# Designing an antibody Fv against YaaA

The target is the bacterial peroxide stress protein YaaA.

Target sequence: MKKLLILSCGRRKRPNKGIIRAIDRYDGGWHRVVRKRVFSDDRIDDVDVVILSGRYGLISADYLIPYYEEQEPHRRLREKREEIHRSLRKLIETENYGEIYLLMGSEFKGVVDGAIPKSVDVVFCNGGYGEKMSHFIEWLHR

Starting Fv, numbered sequentially along each chain: VH: QVQLVQSGAELKKPGSSVKVSCKASGYIFKKDYINWVKQAPGQGLEWIGRIRLNGRRTHYNQDFKDKATLTVDKSTNTAYMELSSLRSEDTAVYYCARQDATYFLDWGQGTLVTVSS VL: DIQMTQSPSTLSASVGDRVTITCKASENIYFSNSWYQQKPGKAPKLLIYGISYLQTGVPSRFSGSGSGTDFTLTISSLQPDDFATYYCGQLLLFRSTFGQGTKVEVK

The two are predicted to dock like this:
Amino acid sequence: MKKLLILSCGRRKRPNKGIIRAIDRYDGGWHRVVRKRVFSDDRIDDVDVVILSGRYGLISADYLIPYYEEQEPHRRLREKREEIHRSLRKLIETENYGEIYLLMGSEFKGVVDGAIPKSVDVVFCNGGYGEKMSHFIEWLHR
Amino acid sequence: QVQLVQSGAELKKPGSSVKVSCKASGYIFKKDYINWVKQAPGQGLEWIGRIRLNGRRTHYNQDFKDKATLTVDKSTNTAYMELSSLRSEDTAVYYCARQDATYFLDWGQGTLVTVSS
Amino acid sequence: DIQMTQSPSTLSASVGDRVTITCKASENIYFSNSWYQQKPGKAPKLLIYGISYLQTGVPSRFSGSGSGTDFTLTISSLQPDDFATYYCGQLLLFRSTFGQGTKVEVK
Repeated sequence: MKKLLILSCGRRKRPNKGIIRAIDRYDGGWHRVVRKRVFSDDRIDDVDVVILSGRYGLISADYLIPYYEEQEPHRRLREKREEIHRSLRKLIETENYGEIYLLMGSEFKGVVDGAIPKSVDVVFCNGGYGEKMSHFIEWLHR
Repeated sequence: QVQLVQSGAELKKPGSSVKVSCKASGYIFKKDYINWVKQAPGQGLEWIGRIRLNGRRTHYNQDFKDKATLTVDKSTNTAYMELSSLRSEDTAVYYCARQDATYFLDWGQGTLVTVSS
Repeated sequence: DIQMTQSPSTLSASVGDRVTITCKASENIYFSNSWYQQKPGKAPKLLIYGISYLQTGVPSRFSGSGSGTDFTLTISSLQPDDFATYYCGQLLLFRSTFGQGTKVEVK
């Protein structure tokens, strides 16, 4: 079954000029982990990756974005909640994901509440960084 | 510089199948997608689907889900599209295109598939 | 799926004319708008990506603009080499769609 990995955006961004892939633009701890554990690992070939962006909505990890400053990414995401829900519902309906992993802080989880059908297994670790890391790596290799 | 070279024109009867190849040269893709696009005579571009060259990840236009099957041979750096149960409506030029991030940068020369009784 | 609607379907123009082609998306596609040129018997060629970024080797008379759902391709002074069909496209997530095309032909 196809897996979907959802990351949140963040304040920290790489300063590269022009437009670059979103997964390369955002530079939080989880973005670095996903670059290493998903995009640099050829064994992981069953996971689609999307990012919740306060500026751009629900985007693929490959989507090109410029450098930009954002002081309140959580607020921007909440402002886009309806748009993100519409995009996410359409994506799930089209791709028929069996599992969706939420790799984000609990404050971002609320942005997607209600957008995911009950038939989809939503996976989220409510723990500290080390617990979240172990849980995520285990999920990647299932 | 990436080049995409497609297989030659095909003349097919209704009900048969065809497999079009798209060989990439100049660079080995790991995570990039090869996309397939249909252009029927006198018509616009219609996206069929995509496949990651180093893997099995595919995405399909729903209209082509039961028509097209995308595969890859990593040893030859070649993507394939198979069209099944050919009908006259499948007569078209078929293009492969390399996706760079969110746009189609490199295009094959096209393969004309003609379905005729 | 995201619908891309181009206007006009056909445009007659003379060398030196300013040509404007528009494309409307059925929903916000942010930076995922691209423009392609296609001549008869040839593969499409990327002109513009990310709304306004000019692909290497594309003449500076081509420009792109827009935001959200409304996008524009402009040719500031049409040249003989520019008579072709133009397509807008999008790839916001995993699925691409194209506009129906705009044929720019000799007046």

All structures and effects on binding are computed predictions, not measurements.

## VH Thr102Asn + VL Phe31Tyr + VL Tyr53Ala

These changes are predicted to impair binding, so the starting design remains the incumbent. VL Ala53 loses the tyrosine's contact with target Ile19, and both VH Asn102 and VL Tyr31 stop packing against target Tyr63. Reduced hydrophobic contact may explain the decline.

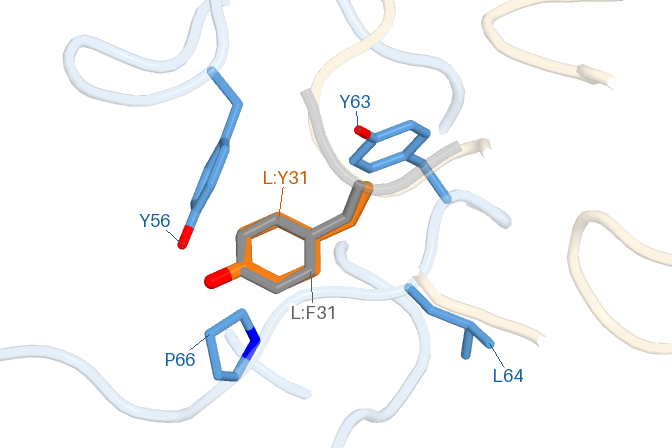
VL Phe31Tyr, old side chain gray and new orange, with target Tyr56, Tyr63 and Pro66 in blue. Here and below, any dashes link polar atoms that lie close in one sampled model; the discussion ignores those that don't recur across predictions.

## VH Asn54Arg + VL Leu93Gln

The modelled interaction gets weaker. VH Arg54 only grazes target Asp42, which the asparagine hydrogen-bonds. VL Gln93 trades packing along target Leu58, Ile59 and Ser60 for a hydrogen bond to the Leu58 backbone, probably a poor exchange on this largely nonpolar patch.

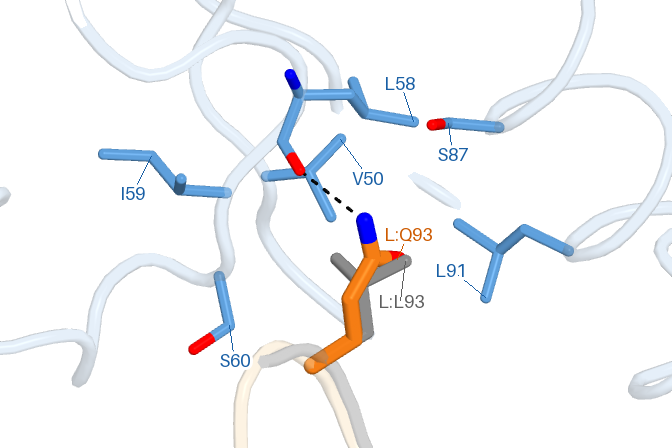
VL Leu93Gln beside target Leu58, Ile59 and Ser60.

## VH Ala101Val + VL Tyr30Met

Predicted binding is about unchanged, and the incumbent stays. VL Met30 gives up hydrogen bonds to target Lys80 and Glu83 but adds nonpolar contact with Ile59, which may compensate. VH Val101 keeps target Leu64 and loses Arg21.

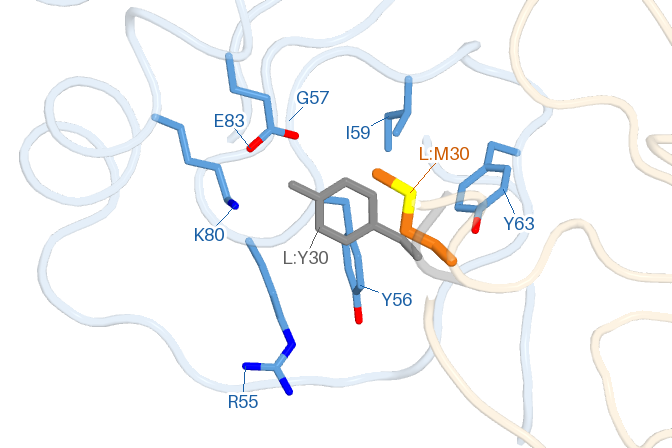
VL Tyr30Met with target Tyr56, Ile59, Lys80 and Glu83.

## VH Tyr103Gln + VL Phe94Ser + VL Arg95Thr

The predicted effect is strongly negative. In the incumbent, VL Phe94 nestles among target Asp48, Val50, Ser60 and Leu91, VL Arg95 pairs with target Glu95, and VH Tyr103 covers target Leu64. Smaller polar residues probably cannot replace them, though the variant cannot be placed reliably enough to tell.

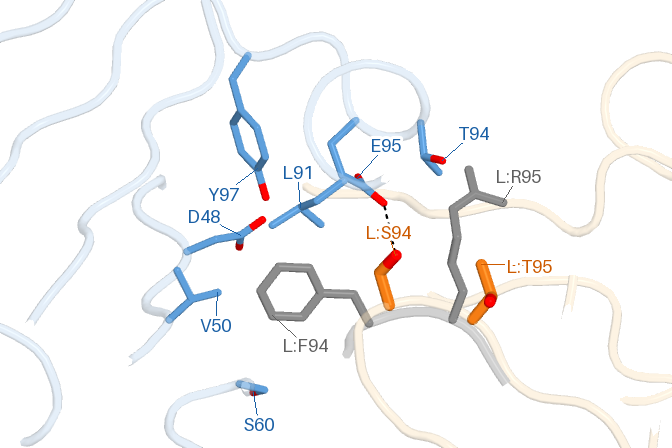
VL Phe94Ser + VL Arg95Thr with target Val50, Leu91 and Glu95.

## VL Tyr30Asp + VL Phe94Lys

This variant scores far below the incumbent. Its binding geometry is uncertain, so the new contacts are unknown. Charges replace rings that rest against target Tyr56, Tyr63, Val50 and Leu91, and burying charge there would likely be costly.

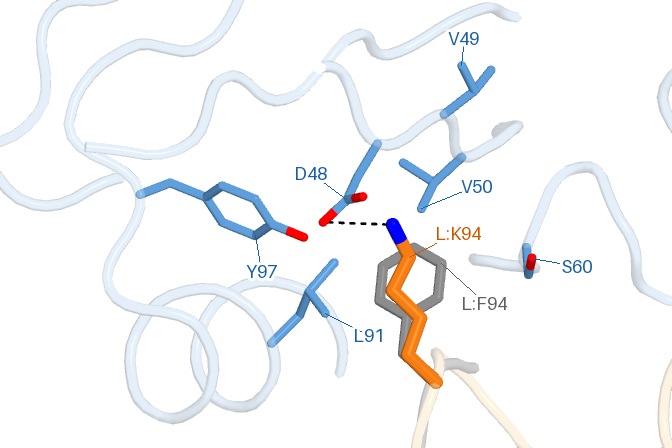
VL Phe94Lys with target Asp48, Val50 and Leu91.

## VH Ala101Tyr + VL Tyr53Ser

The Fv is predicted to bind more weakly. Despite its size, VH Tyr101 reaches the same target residues as alanine, Arg21 and Leu64, while VL Ser53 scarcely reaches target Ile19. The salt bridge from VH Arg56 to target Asp45 also disappears. New hydrogen bonds from VH Lys31 to the target backbone apparently do not compensate.

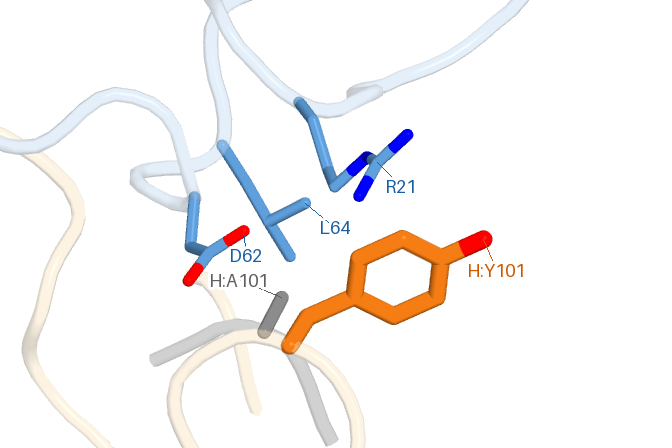
VH Ala101Tyr near target Arg21, Asp62 and Leu64.

## VH His59Asn + VL Phe94Val

This pair weakens the modelled interaction. VH Asn59 hydrogen-bonds target Glu95 instead of Asp48. VL Val94 also meets target Glu95, leaving the patch around Val50 and Leu91, which suggests that this site needs reach as well as hydrophobicity.

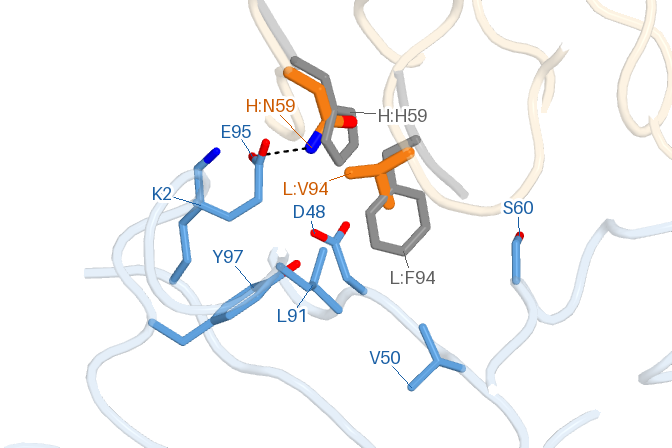
VH His59Asn + VL Phe94Val with target Asp48, Val50, Leu91 and Glu95.

## VH Arg57Lys + VH His59Asp + VL Tyr53Pro + VL Phe94His

Predicted binding is severely impaired. No dependable complex emerges, so only the old contacts offer clues. VH Asp59 could repel target Asp48, the histidine's partner, while the VL changes remove the ring against target Ile19 and offer a more polar one to Val50 and Leu91.

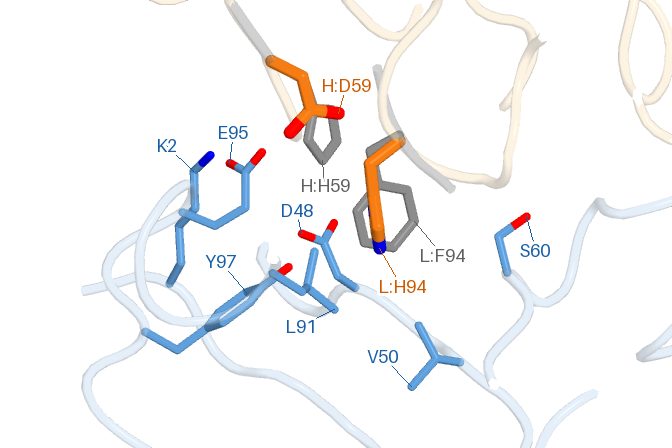
VH His59Asp + VL Phe94His, overlaid on the incumbent's pose, with target Asp48, Val50 and Leu91.

## VL Phe31His + VL Tyr49Ile + VL Leu93Ile

The variant scores about level with the incumbent and is not kept. VL His31 still lies against target Tyr56 and Tyr63, VL Ile49 retains target Ile19, and VL Ile93 retains target Leu58 and Ile59. Each seems to preserve its predecessor's main role.

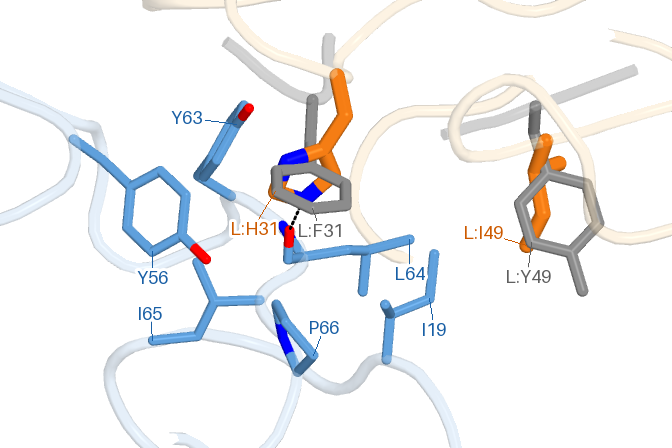
VL Phe31His + VL Tyr49Ile with target Ile19, Tyr56 and Tyr63.

## VL Ser32Ile + VL Leu92Met

The modelled interaction gets stronger, making this the new incumbent. Both positions still contact target Tyr63, although VL Ile32 loses a backbone hydrogen bond to it. These local contacts do not explain the gain. New packing elsewhere, VH Arg52 against target Asp45 and VL Tyr53 against target Gly18, may contribute.

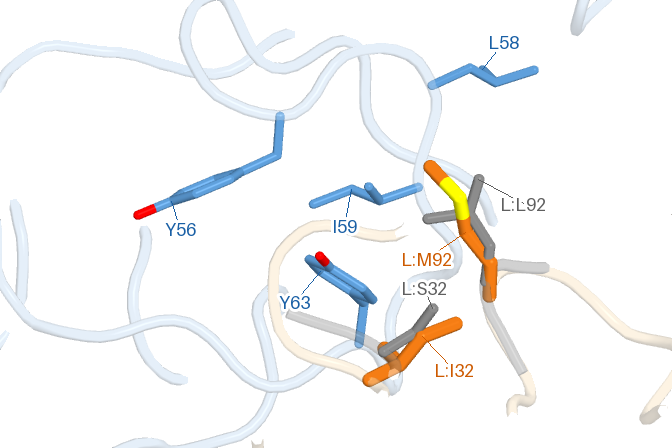
VL Ser32Ile + VL Leu92Met around target Tyr63.

## VL Phe31Pro + VL Tyr53Glu

Here the predicted effect is negative. VL Pro31 loses contact with target Tyr56 and Pro66, plus the backbone hydrogen bond to Tyr63, possibly because proline constrains the loop and lacks an amide hydrogen. Charged VL Glu53 makes no lasting contact, abandoning target Gly18 and Ile19.

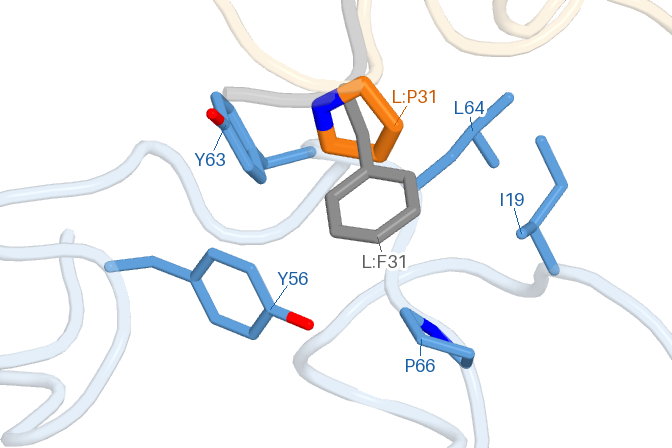
VL Phe31Pro with target Tyr56, Tyr63 and Pro66.

## VH Asn54Asp + VH Tyr103Met

This combination scores below the incumbent. VH Met103 preserves contact with target Leu64, but VH Asp54 brings negative charge near target Asp45, so repulsion is a plausible cause. VH Arg57 also loses its salt bridge to target Glu95.

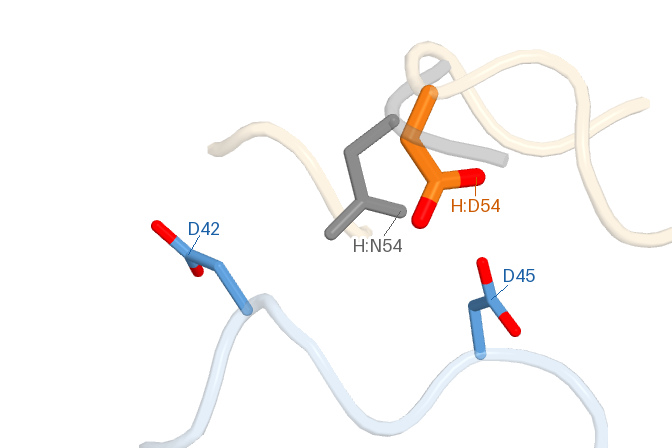
VH Asn54Asp near target Asp42 and Asp45.

## VH Lys30His + VH Tyr33His + VL Ile29Tyr + VL Leu93Met

The predicted effect is roughly neutral, leaving the incumbent in place. VH His30 forfeits a salt bridge to target Asp42, and VH His33 remains marginal. VL Tyr29 exchanges a backbone hydrogen bond to target Tyr63 for contact with Ser87 and Lys90, while VL Met93 extends to target Leu91. Gains and losses appear to cancel.

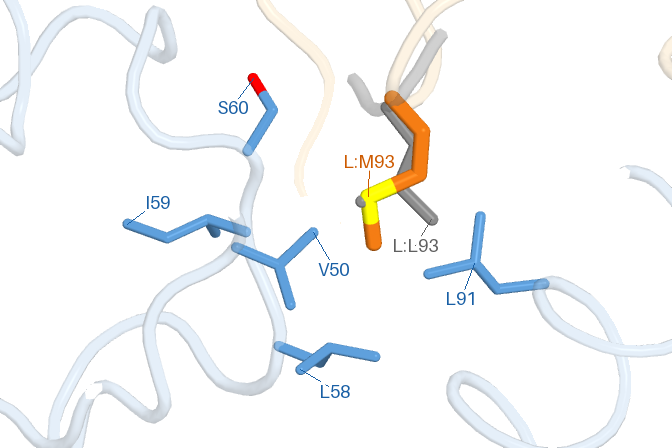
VL Leu93Met among target Leu58, Ile59, Ser60 and Leu91.

## VH Asn54Ser + VH Arg57Asn + VL Ile32Gly

This variant is predicted to bind more tightly and becomes the incumbent. VH Arg57 forms salt bridges with target Asp48 and Glu95 but sits close to the target's positive Lys2. Neutral asparagine hydrogen-bonds Asp48 and presumably relieves that repulsion. VH Ser54 settles against target Asp45, and VL Gly32 restores the backbone hydrogen bond to target Tyr63. Their contributions cannot be separated.

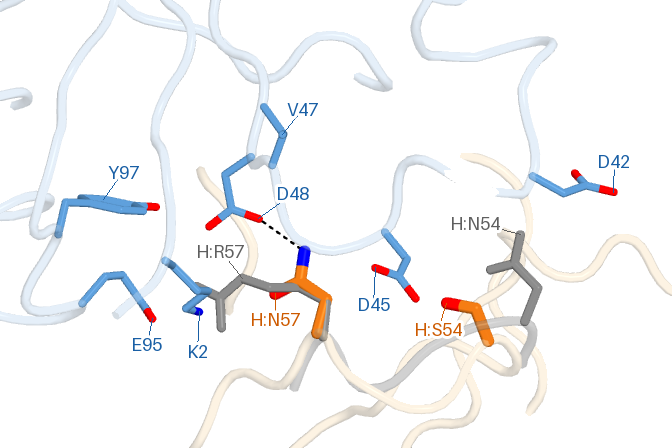
VH Asn54Ser + VH Arg57Asn with target Lys2, Asp45 and Asp48.

## VL Phe31Tyr + VL Leu93Phe

Modelled binding holds about steady, and neither change is adopted. VL Tyr31 gains target Ile19 but loses its backbone hydrogen bond to Tyr63. VL Phe93 spreads onto target Val50 and Leu91, suggesting room for a larger hydrophobic group without a clear benefit.

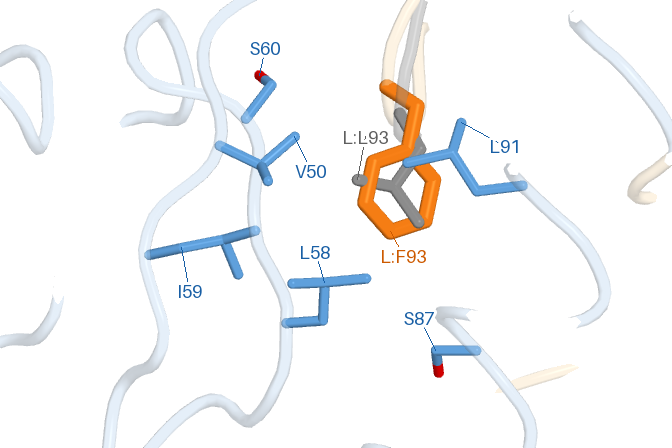
VL Leu93Phe among target Val50, Leu58, Ile59 and Leu91.

## VH Lys30Ser + VH Tyr33Trp + VH Arg56Ala + VL Ile51Ala

Together these are predicted to improve binding, and all carry forward. VH Ser30 hydrogen-bonds target Asp42, and VH Ala56 adds a backbone hydrogen bond to target Asp45. Shorter side chains may let the Fv fit this acidic loop more closely. VH Trp33 only brushes target Asp62 and VL Ala51 has no stable target contact, so their roles are unclear.

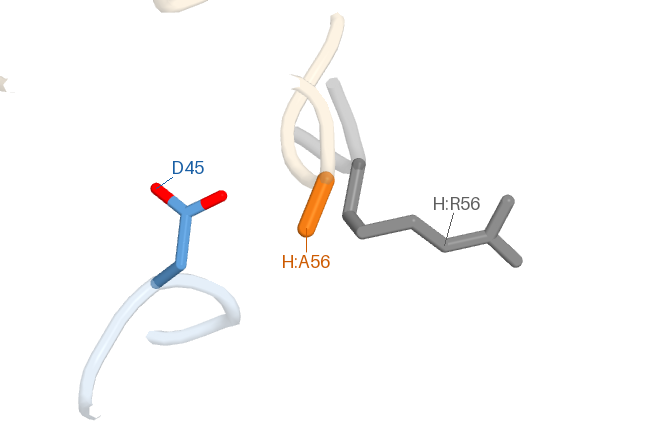
VH Arg56Ala beside target Asp45.

## VH Gly55Asn + VL Tyr30Leu + VL Phe31Leu

Weaker binding is predicted. VL Leu30 cannot make the tyrosine's hydrogen bonds to target Lys80 and Glu83. VL Leu31 loses the ring's broad contact with target Ile19, Tyr56, Leu64, Ile65 and Pro66. These losses seem to outweigh a new hydrogen bond from VH Asn55 to the backbone of target Asp45.

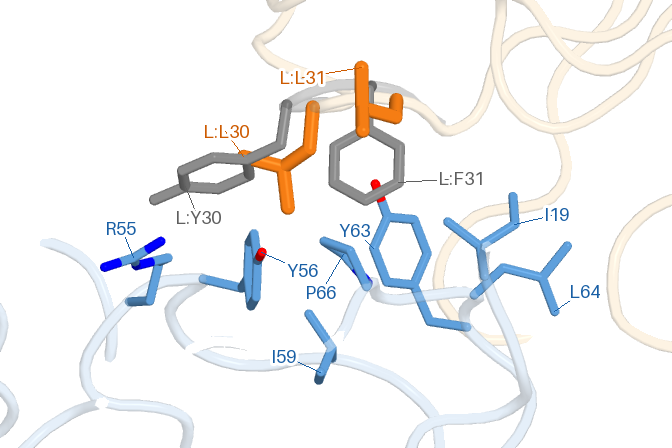
VL Tyr30Leu + VL Phe31Leu with target Ile19, Tyr56, Tyr63 and Pro66.

## The resulting design

The best design scores far above the start. It carries Lys30Ser + Tyr33Trp + Asn54Ser + Arg56Ala + Arg57Asn in VH and Ser32Gly + Ile51Ala + Leu92Met in VL.

Final sequence: VH: QVQLVQSGAELKKPGSSVKVSCKASGYIFSKDWINWVKQAPGQGLEWIGRIRLSGANTHYNQDFKDKATLTVDKSTNTAYMELSSLRSEDTAVYYCARQDATYFLDWGQGTLVTVSS VL: DIQMTQSPSTLSASVGDRVTITCKASENIYFGNSWYQQKPGKAPKLLIYGASYLQTGVPSRFSGSGSGTDFTLTISSLQPDDFATYYCGQLMLFRSTFGQGTKVEVK

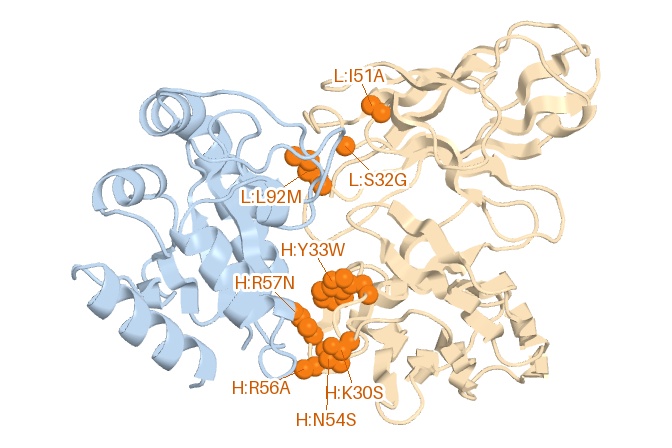
The final complex, target pale blue and Fv pale orange, with side chains that differ from the start as orange spheres.

## What YaaA wants from a binder

Every variant combines changes, so preferences at single positions are inferred. In VL, the predictions favor aromatic rings: Phe94 against target Val50 and Leu91, Tyr53 against target Ile19, and a ring at position 31 beside target Tyr56. VL 93 accepts various hydrophobic side chains along target Ile59. VL Tyr30 supplies hydrogen bonds to target Lys80 and Glu83, though methionine appears tolerable. Target Tyr63 is held by VL Met92 and backbone hydrogen bonds from VL 29, 31 and 32, while VL Arg95 pairs with target Glu95.

In VH, the predictions favor compact, neutral residues at 30, 54, 56 and 57, hydrogen-bonding target Asp42, Asp45, Asp48 and Lys2. Although this surface is mostly acidic, long positive side chains at those positions show no advantage.

The predictions argue against charge at VH 54, a polar residue at VL 93, and losing the ring at VL 31 or 53. Above all, they favor keeping VL Phe94, which is replaced in every variant with a large predicted loss.